Side-chain recognition between a minibinder and a Ferriphaselus tail assembly chaperone

Target, a tail assembly chaperone from Ferriphaselus (possibly one domain of it): MINGKTITLSGREFVAPPVNWATFKQFKVEFAQIQQGTWTPDFDVMGSIILQALQRNYPELTEAELGKLLDIANIGIAFSAVMNASGFEDRAPGEAPAAVSPSTGTN

Starting binder, 73 residues: SIDFAGIYDELDKGPPSIEVMEALINQLRDYLRRAAEEGPKKHPPQDVRFARFLLNVFEEHLANLRAEAAAAQ

Here is the predicted structure of the unmutated complex.
């Protein structure tokens, strides 16, 4: 099993691994839009990224089965977990406070 | 700063070789090192997050390319 973020979808636990090369290539434009803040959220794109990531750990998981587990209440959380597992961490400035930033330049 | 558009242009030329992947990864690592040293005023957090995302994806792909090359050997 690939390490990742634990999520619960409709009472079932999954370990969500990082996005791989194949998924990155398929959605390369969308990942750039997400970074730029110009992406219009699209449930089909989110569902596909979630499915492809989860299938790395759960190869038996089908699109139809995941469609039954996802809803509007949990799809954003699941997508965020896959992104965080992939390196989209929310805490970049706080993670290296004292050891790395000697120049607090007001220059 | 880091030229994400240039990285994407390189990827659009076709499947990257091991040498190209190594160069892109070195560029991302150098950026992340500089961002950690220079702080968020010079390097927007969103750019740092995206560089980490790309580095994670590219490092795994490079490992796969090297494994394929060794097996085809």
């Amino acid at each position: 099993m690939i390490n990742g973020k634990t999520i619960t979808l409709s009472g079932r636990e999954f370990v969500a691994p990082p996005v791989n090369w194949a998924t990155f290539k398929q959605f390369k434009v969308e990942f750039a839009q997400i970074q730029q803040g110009t992406w219009t959220p699209d449930f089909d794109v989110m569902g596909s990224i979630i499915l492809q990531a989860l299938q790395r750990n759960y190869p038996e998981l089908t699109e139809a089965e995941l469609g039954k587990l996802l809803d509007i209440a949990n799809i954003g959380i699941a997508f965020s977990a896959v992104m965080n597992a992939s390196g989209f961490e929310d805490r970049a400035p706080g993670e290296a406070p004292a050891a790395v930033s000697p120049s607090t330049g007001t220059n | 700063s880091i030229d994400f558009a240039g990285i994407y242009d390189e990827l659009d030329k076709g499947p990257p070789s091991i040498e190209v992947m190594e160069a892109l990864i070195n560029q991302l690592r150098d950026y992340l090192r500089r961002a950690a040293e220079e702080g968020p005023k010079k390097h927007p957090p969103q750019d740092v997050r995206f560089a980490r995302f790309l580095l994670n994806v590219f490092e795994e792909h490079l490992a796969n390319l090297r494994a394929e090359a060794a097996a085809a050997q």

The target site combines helical residues, including W21, F24, K28, F31 and Q35, with loop residues such as V19 and F88. The binder meets it mainly through helices 1 and 3. Every structure and outcome here is a computed prediction, not a laboratory measurement. Each variant is built on, and compared with, the best design so far, called the template, and all substitutions are in the binder.

1. The variant combines F4M, L11N and Q46R. L11, in helix 1, rests on target F24, while F4 and Q46 graze target Q35. Predicted binding goes down sharply. No reliable bound arrangement emerges; placing polar asparagine against an aromatic ring is one plausible cause.

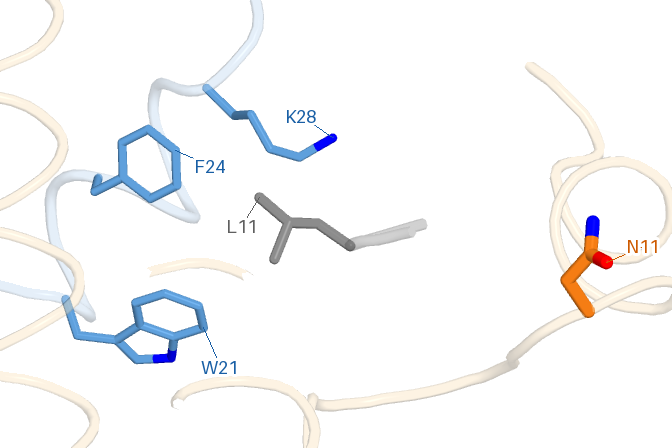
L11N, overlaid on the earlier pose, near target W21, F24 and K28, with the old side chain gray, the new one orange and target residues blue. Here and below, any dashes link polar atoms that lie close in one sampled model; the text goes by what most predictions agree on, which may be fewer bonds.

2. D12A, R49M and E60K replace salt-bridge partners of target K28 (D12) and R56 (E60), and an arginine lying against target F88 and E89. The complex is predicted to be far weaker than the template's. Its geometry is uncertain, but both bridging acids are gone, and K60 may repel the target arginine.

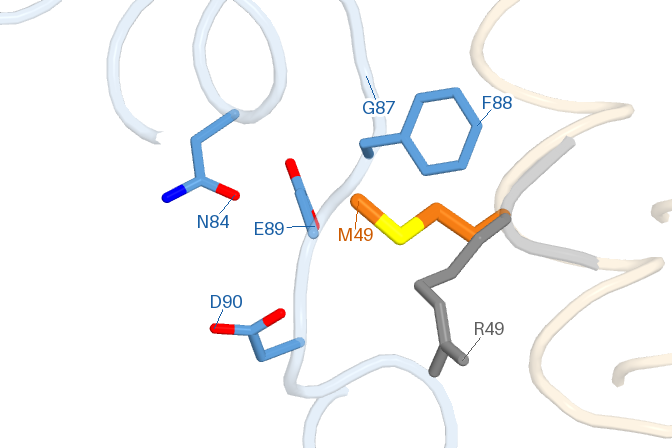
R49M, overlaid on the earlier pose, near target F88, E89 and D90.

3. D12S and F58A alter the partner of target K28 and a helix 3 ring contacting target W21 and F24. Binding is expected to decrease greatly. S12 offers the lysine only a hydrogen bond, and A58 scarcely reaches the tryptophan. Lost charge and lost nonpolar bulk could both contribute.

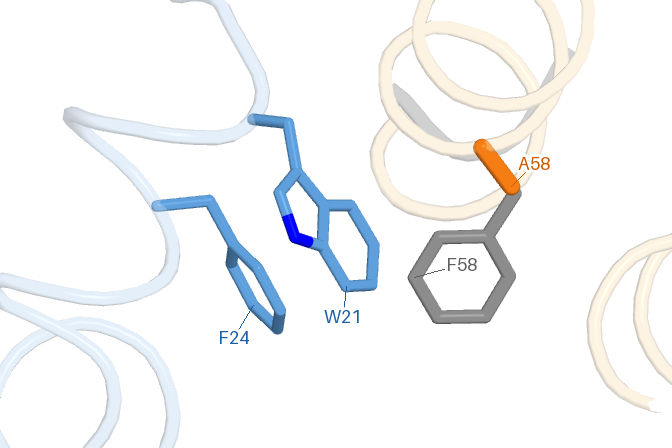
F58A with target W21 and F24.

4. L11V, F50L and N56G change the leucine on target F24, a helix 3 ring among target F31, Q35 and F88, and an asparagine brushing target S86. Modelled binding deteriorates. V11 shifts to target W21 and K25, and L50 to target A32 and Q35, so both leave their former aromatic partners. Glycine may also destabilize helix 3.

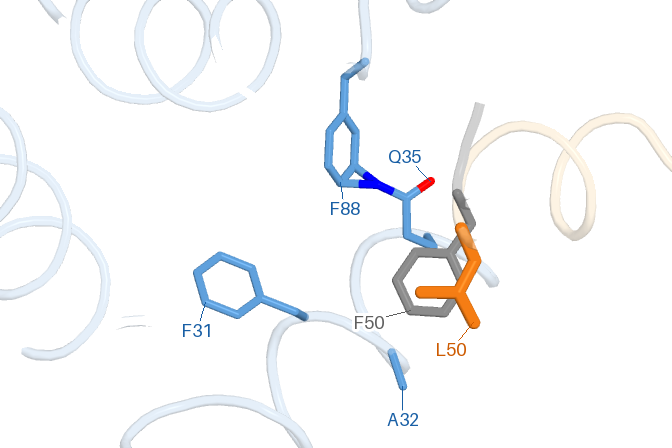
F50L with target F31, A32, Q35 and F88.

5. P15G and P16E fall in a loop, and M21I in helix 2. P16 and M21 touch target W21; P15 has no lasting contact. Predicted binding goes up, and this variant becomes the template. Both tryptophan contacts persist, and E16 adds a salt bridge to target K25, a plausible source of the gain. Elsewhere, binder R49 pairs with target D90 and binder F53 reaches target M83.

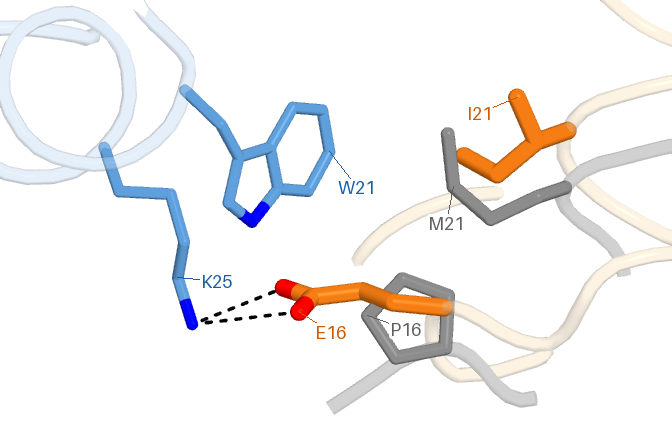
P16E and M21I with target W21 and K25.

6. S17D changes a loop residue without steady target contact, and F58L the ring against target W21 and F24. The complex is predicted to be tighter, and both substitutions are carried forward. L58 keeps only the tryptophan contact, while binder L11 also reaches that ring and binder Y8 gains a hydrogen bond to the target A32 backbone. Leucine may let its neighbours settle better, though D17 could contribute.

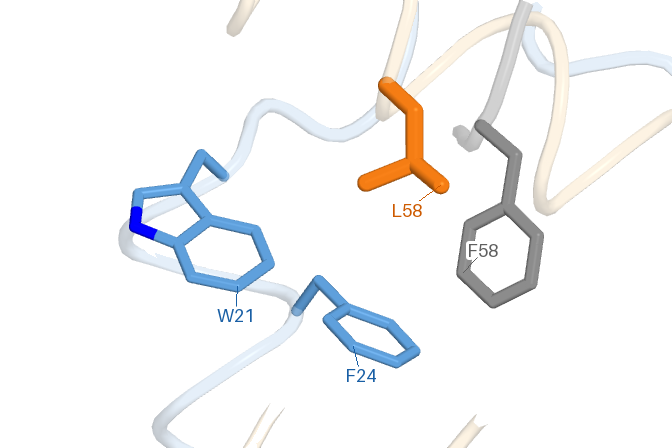
F58L with target W21 and F24.

7. The variant carries Q46F, R52Y and E60M, all in helix 3. Q46 hydrogen-bonds to the target I34 backbone, R52 touches target G87, and E60 pairs with target R56. Binding is expected to decrease. F46 lies against target I34, Q35 and F88, Y52 against target G87 and R91, and M60 against target P18 and N20. The added packing apparently cannot repay the lost hydrogen bond and salt bridge.

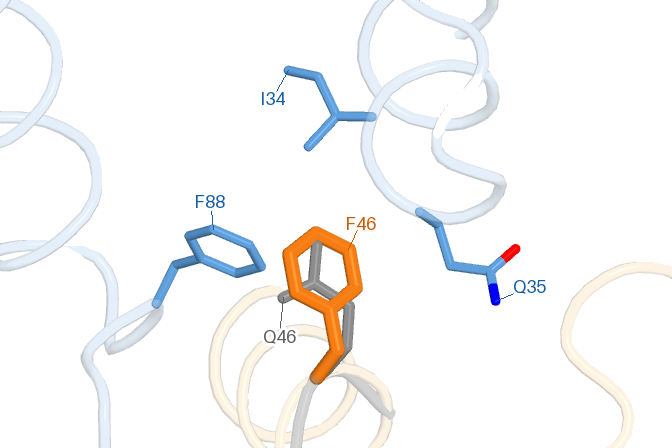
Q46F with target I34, Q35 and F88, the old binder overlaid on the new pose.

8. F4I and L58Y alter residues touching target Q35 and W21, respectively. Modelled binding deteriorates markedly. Both contacts survive and Y58 adds target F24, but binder Y8 loses its bond to target A32 and binder F53 leaves target M83. The larger ring may displace its neighbours, although I4 could also be responsible.

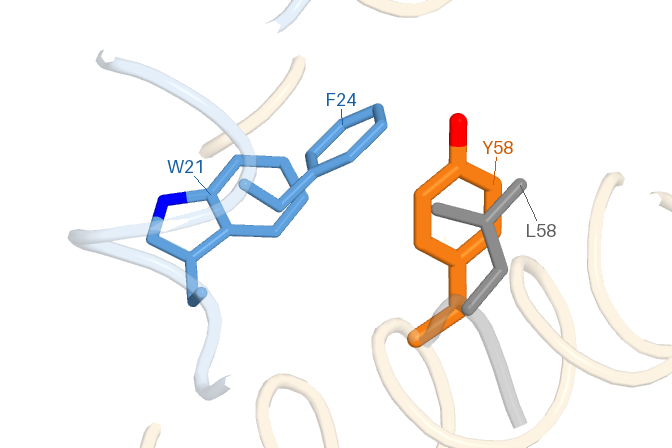
L58Y with target W21 and F24.

9. F50D and R52I replace the ring among target F31, Q35 and F88 and the arginine beside target G87. Predicted binding falls steeply. D50 retains only target Q35, I52 makes no lasting contact, and binder Y8 loses its backbone hydrogen bonds. A carboxylate probably suits this aromatic recess poorly, since burying charge is costly.

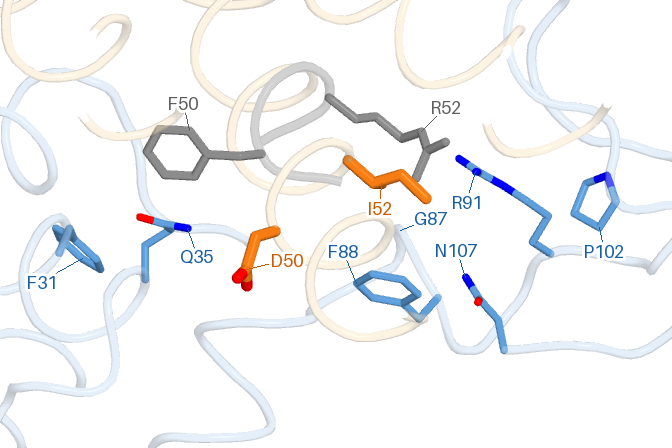
F50D and R52I with target F31, Q35, G87 and F88.

10. D12I, F50L and F53L change the partner of target K28 and two helix 3 rings. Both rings touch target F31 and F88, and F53 also meets target V19, F24, M83 and S86. The complex is predicted to be much weaker. No dependable pose is found, perhaps because a salt bridge and central aromatic packing are removed together.

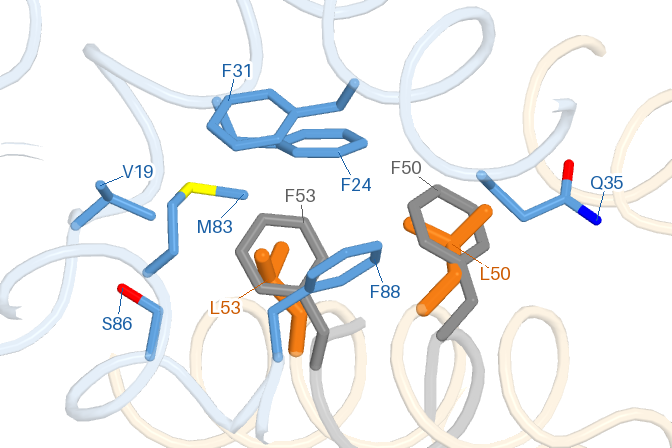
F53L and F50L with target V19, F24, F31, Q35, M83 and F88.

11. F50L is paired with N56Y. F50 contacts target F31, Q35 and F88, and N56 hydrogen-bonds to the target S86 backbone. Binding is expected to decrease greatly. L50 again abandons both rings for target A32 and Q35, suggesting that leucine underfills the recess. Y56 touches target P18, S86 and G87 but lacks the hydrogen bond.

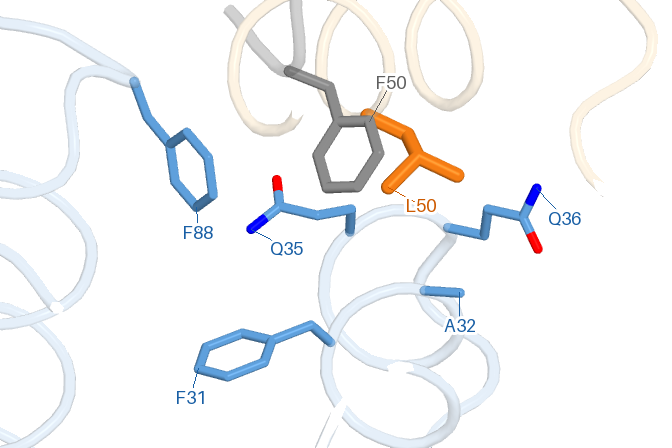
F50L with target F31, A32, Q35 and F88.

12. E16D and L54N alter the glutamate that hydrogen-bonds to target W21 and pairs with target K25, and a helix 3 leucine on target F24. Modelled binding deteriorates severely. D16, one methylene shorter, loses both polar interactions, probably for lack of reach. N54 still meets the phenylalanine, but with an amide less suited to it.

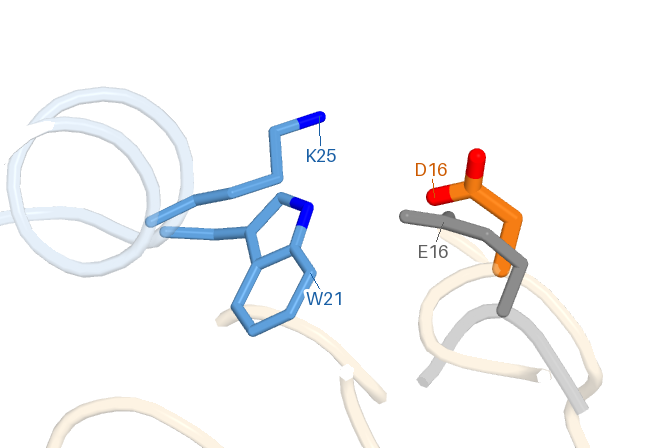
E16D with target W21 and K25.

13. P40E changes a loop residue with no steady target contact, and V57N a helix 3 valine against target W21 and F24. Predicted binding goes far down. N57 hydrogen-bonds to the backbone of target V19 and N20 but leaves the tryptophan, and E40 gains nothing. The new bonds seem a poor exchange for nonpolar cover.

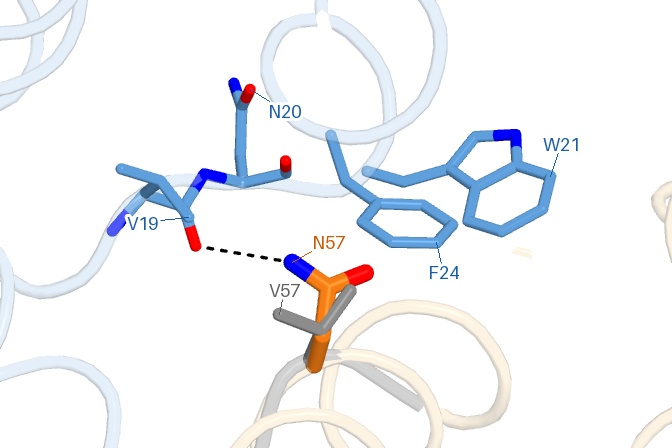
V57N with target V19, N20, W21 and F24.

14. D12E, E60D and H61Y change the acids paired with target K28 and R56, and a histidine that touches and hydrogen-bonds to target W21. The complex is predicted to be far weaker. Both salt bridges survive, but the tryptophan loses its hydrogen bonds to binder positions 61 and 16. Preserving charge is apparently not enough when the surrounding fit changes.

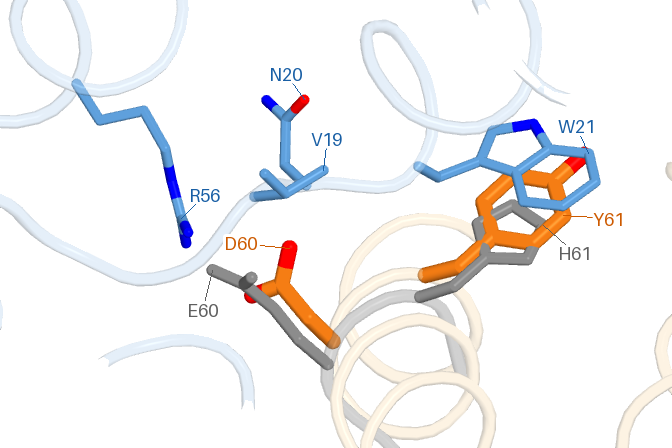
E60D and H61Y with target W21 and R56.

15. R49L and N56R replace the arginine along target F88 and E89 and the asparagine bonded to the target S86 backbone. Binding is expected to decrease sharply. L49 keeps only the phenylalanine, and binder R56 touches the serine without the hydrogen bond. Removing positive charge beside the target's acidic loop may add to the cost.

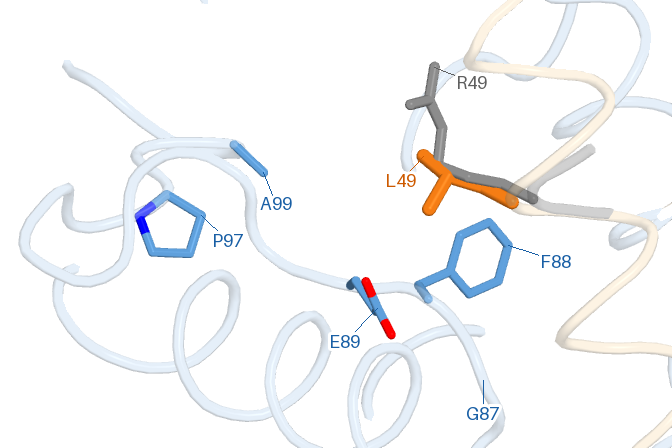
R49L with target G87, F88 and E89.

16. E16D, P40I and L54F alter the partner of target W21 and K25, a loop proline without lasting contact, and the leucine on target F24. Modelled binding deteriorates greatly. D16 again loses its polar interactions, and I40 touches target E95. F54 stays on target F24 while binder L11 loses it, which suggests crowding.

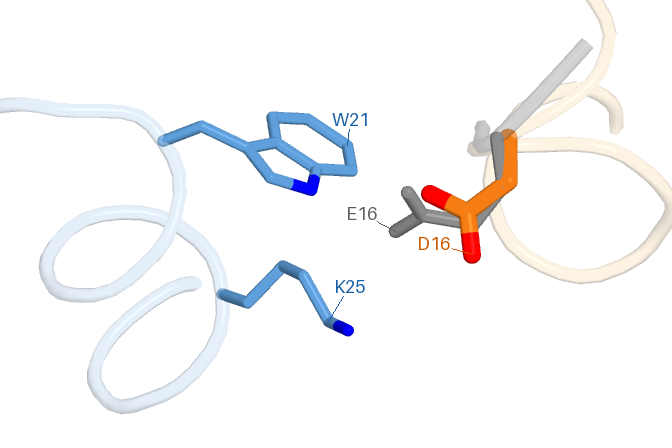
E16D with target W21 and K25.

17. The variant combines Y31D, K42A and Q46N. Y31, in helix 2, and the loop residue K42 have no steady target contact; Q46 touches target Q35 and hydrogen-bonds to the target I34 backbone. Predicted binding goes up, and all three substitutions are kept. N46 bonds to the backbone of both target residues, so the shorter amide may fit better. Contacts reveal no role for D31 or A42.

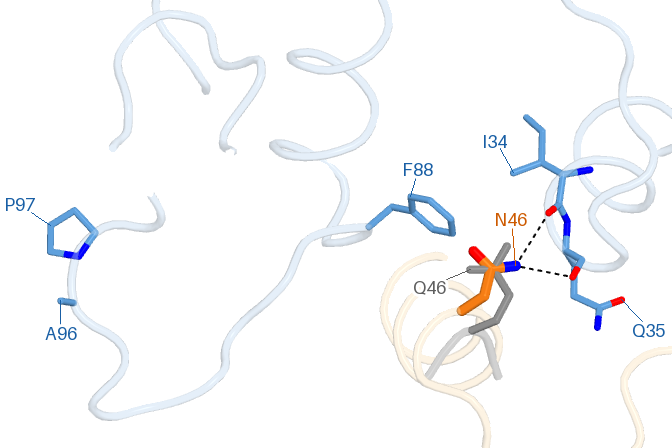
Q46N with target I34, Q35 and F88.

Variant 17 is the best design overall, with a confidently modelled interface and far better predicted binding than the start. It carries P15G, P16E, S17D, M21I, Y31D, K42A, Q46N and F58L.

Final binder: SIDFAGIYDELDKGGEDIEVIEALINQLRDDLRRAAEEGPKAHPPNDVRFARFLLNVLEEHLANLRAEAAAAQ

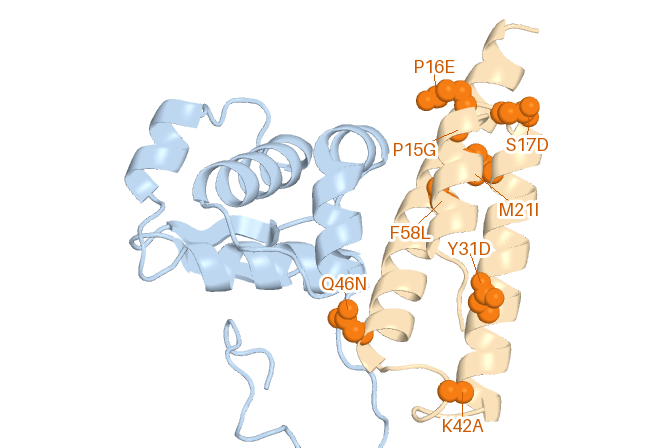
The whole final complex, with the target pale blue, the binder pale orange and side chains that differ from the start as orange spheres.

Because substitutions come in groups, each positional preference is an inference. The predictions favor a nonpolar centre: binder F50 and F53 against target F31 and F88, and medium aliphatic side chains at binder 11, 54, 57 and 58 over target W21 and F24, with binder Y8 alongside.

Around this centre they favor acids at binder 12, 16 and 60, facing target K28, K25 and R56, with glutamate's reach at 16, and arginine at binder 49 beside target E89 and D90. Binder N46 and N56 supply short amides for the target backbone, and binder H61 a hydrogen bond to target W21.

The predictions disfavor shrinking the central rings, putting polar groups or extra bulk on the target's aromatic patch, and trading rim hydrogen bonds or salt bridges for more packing.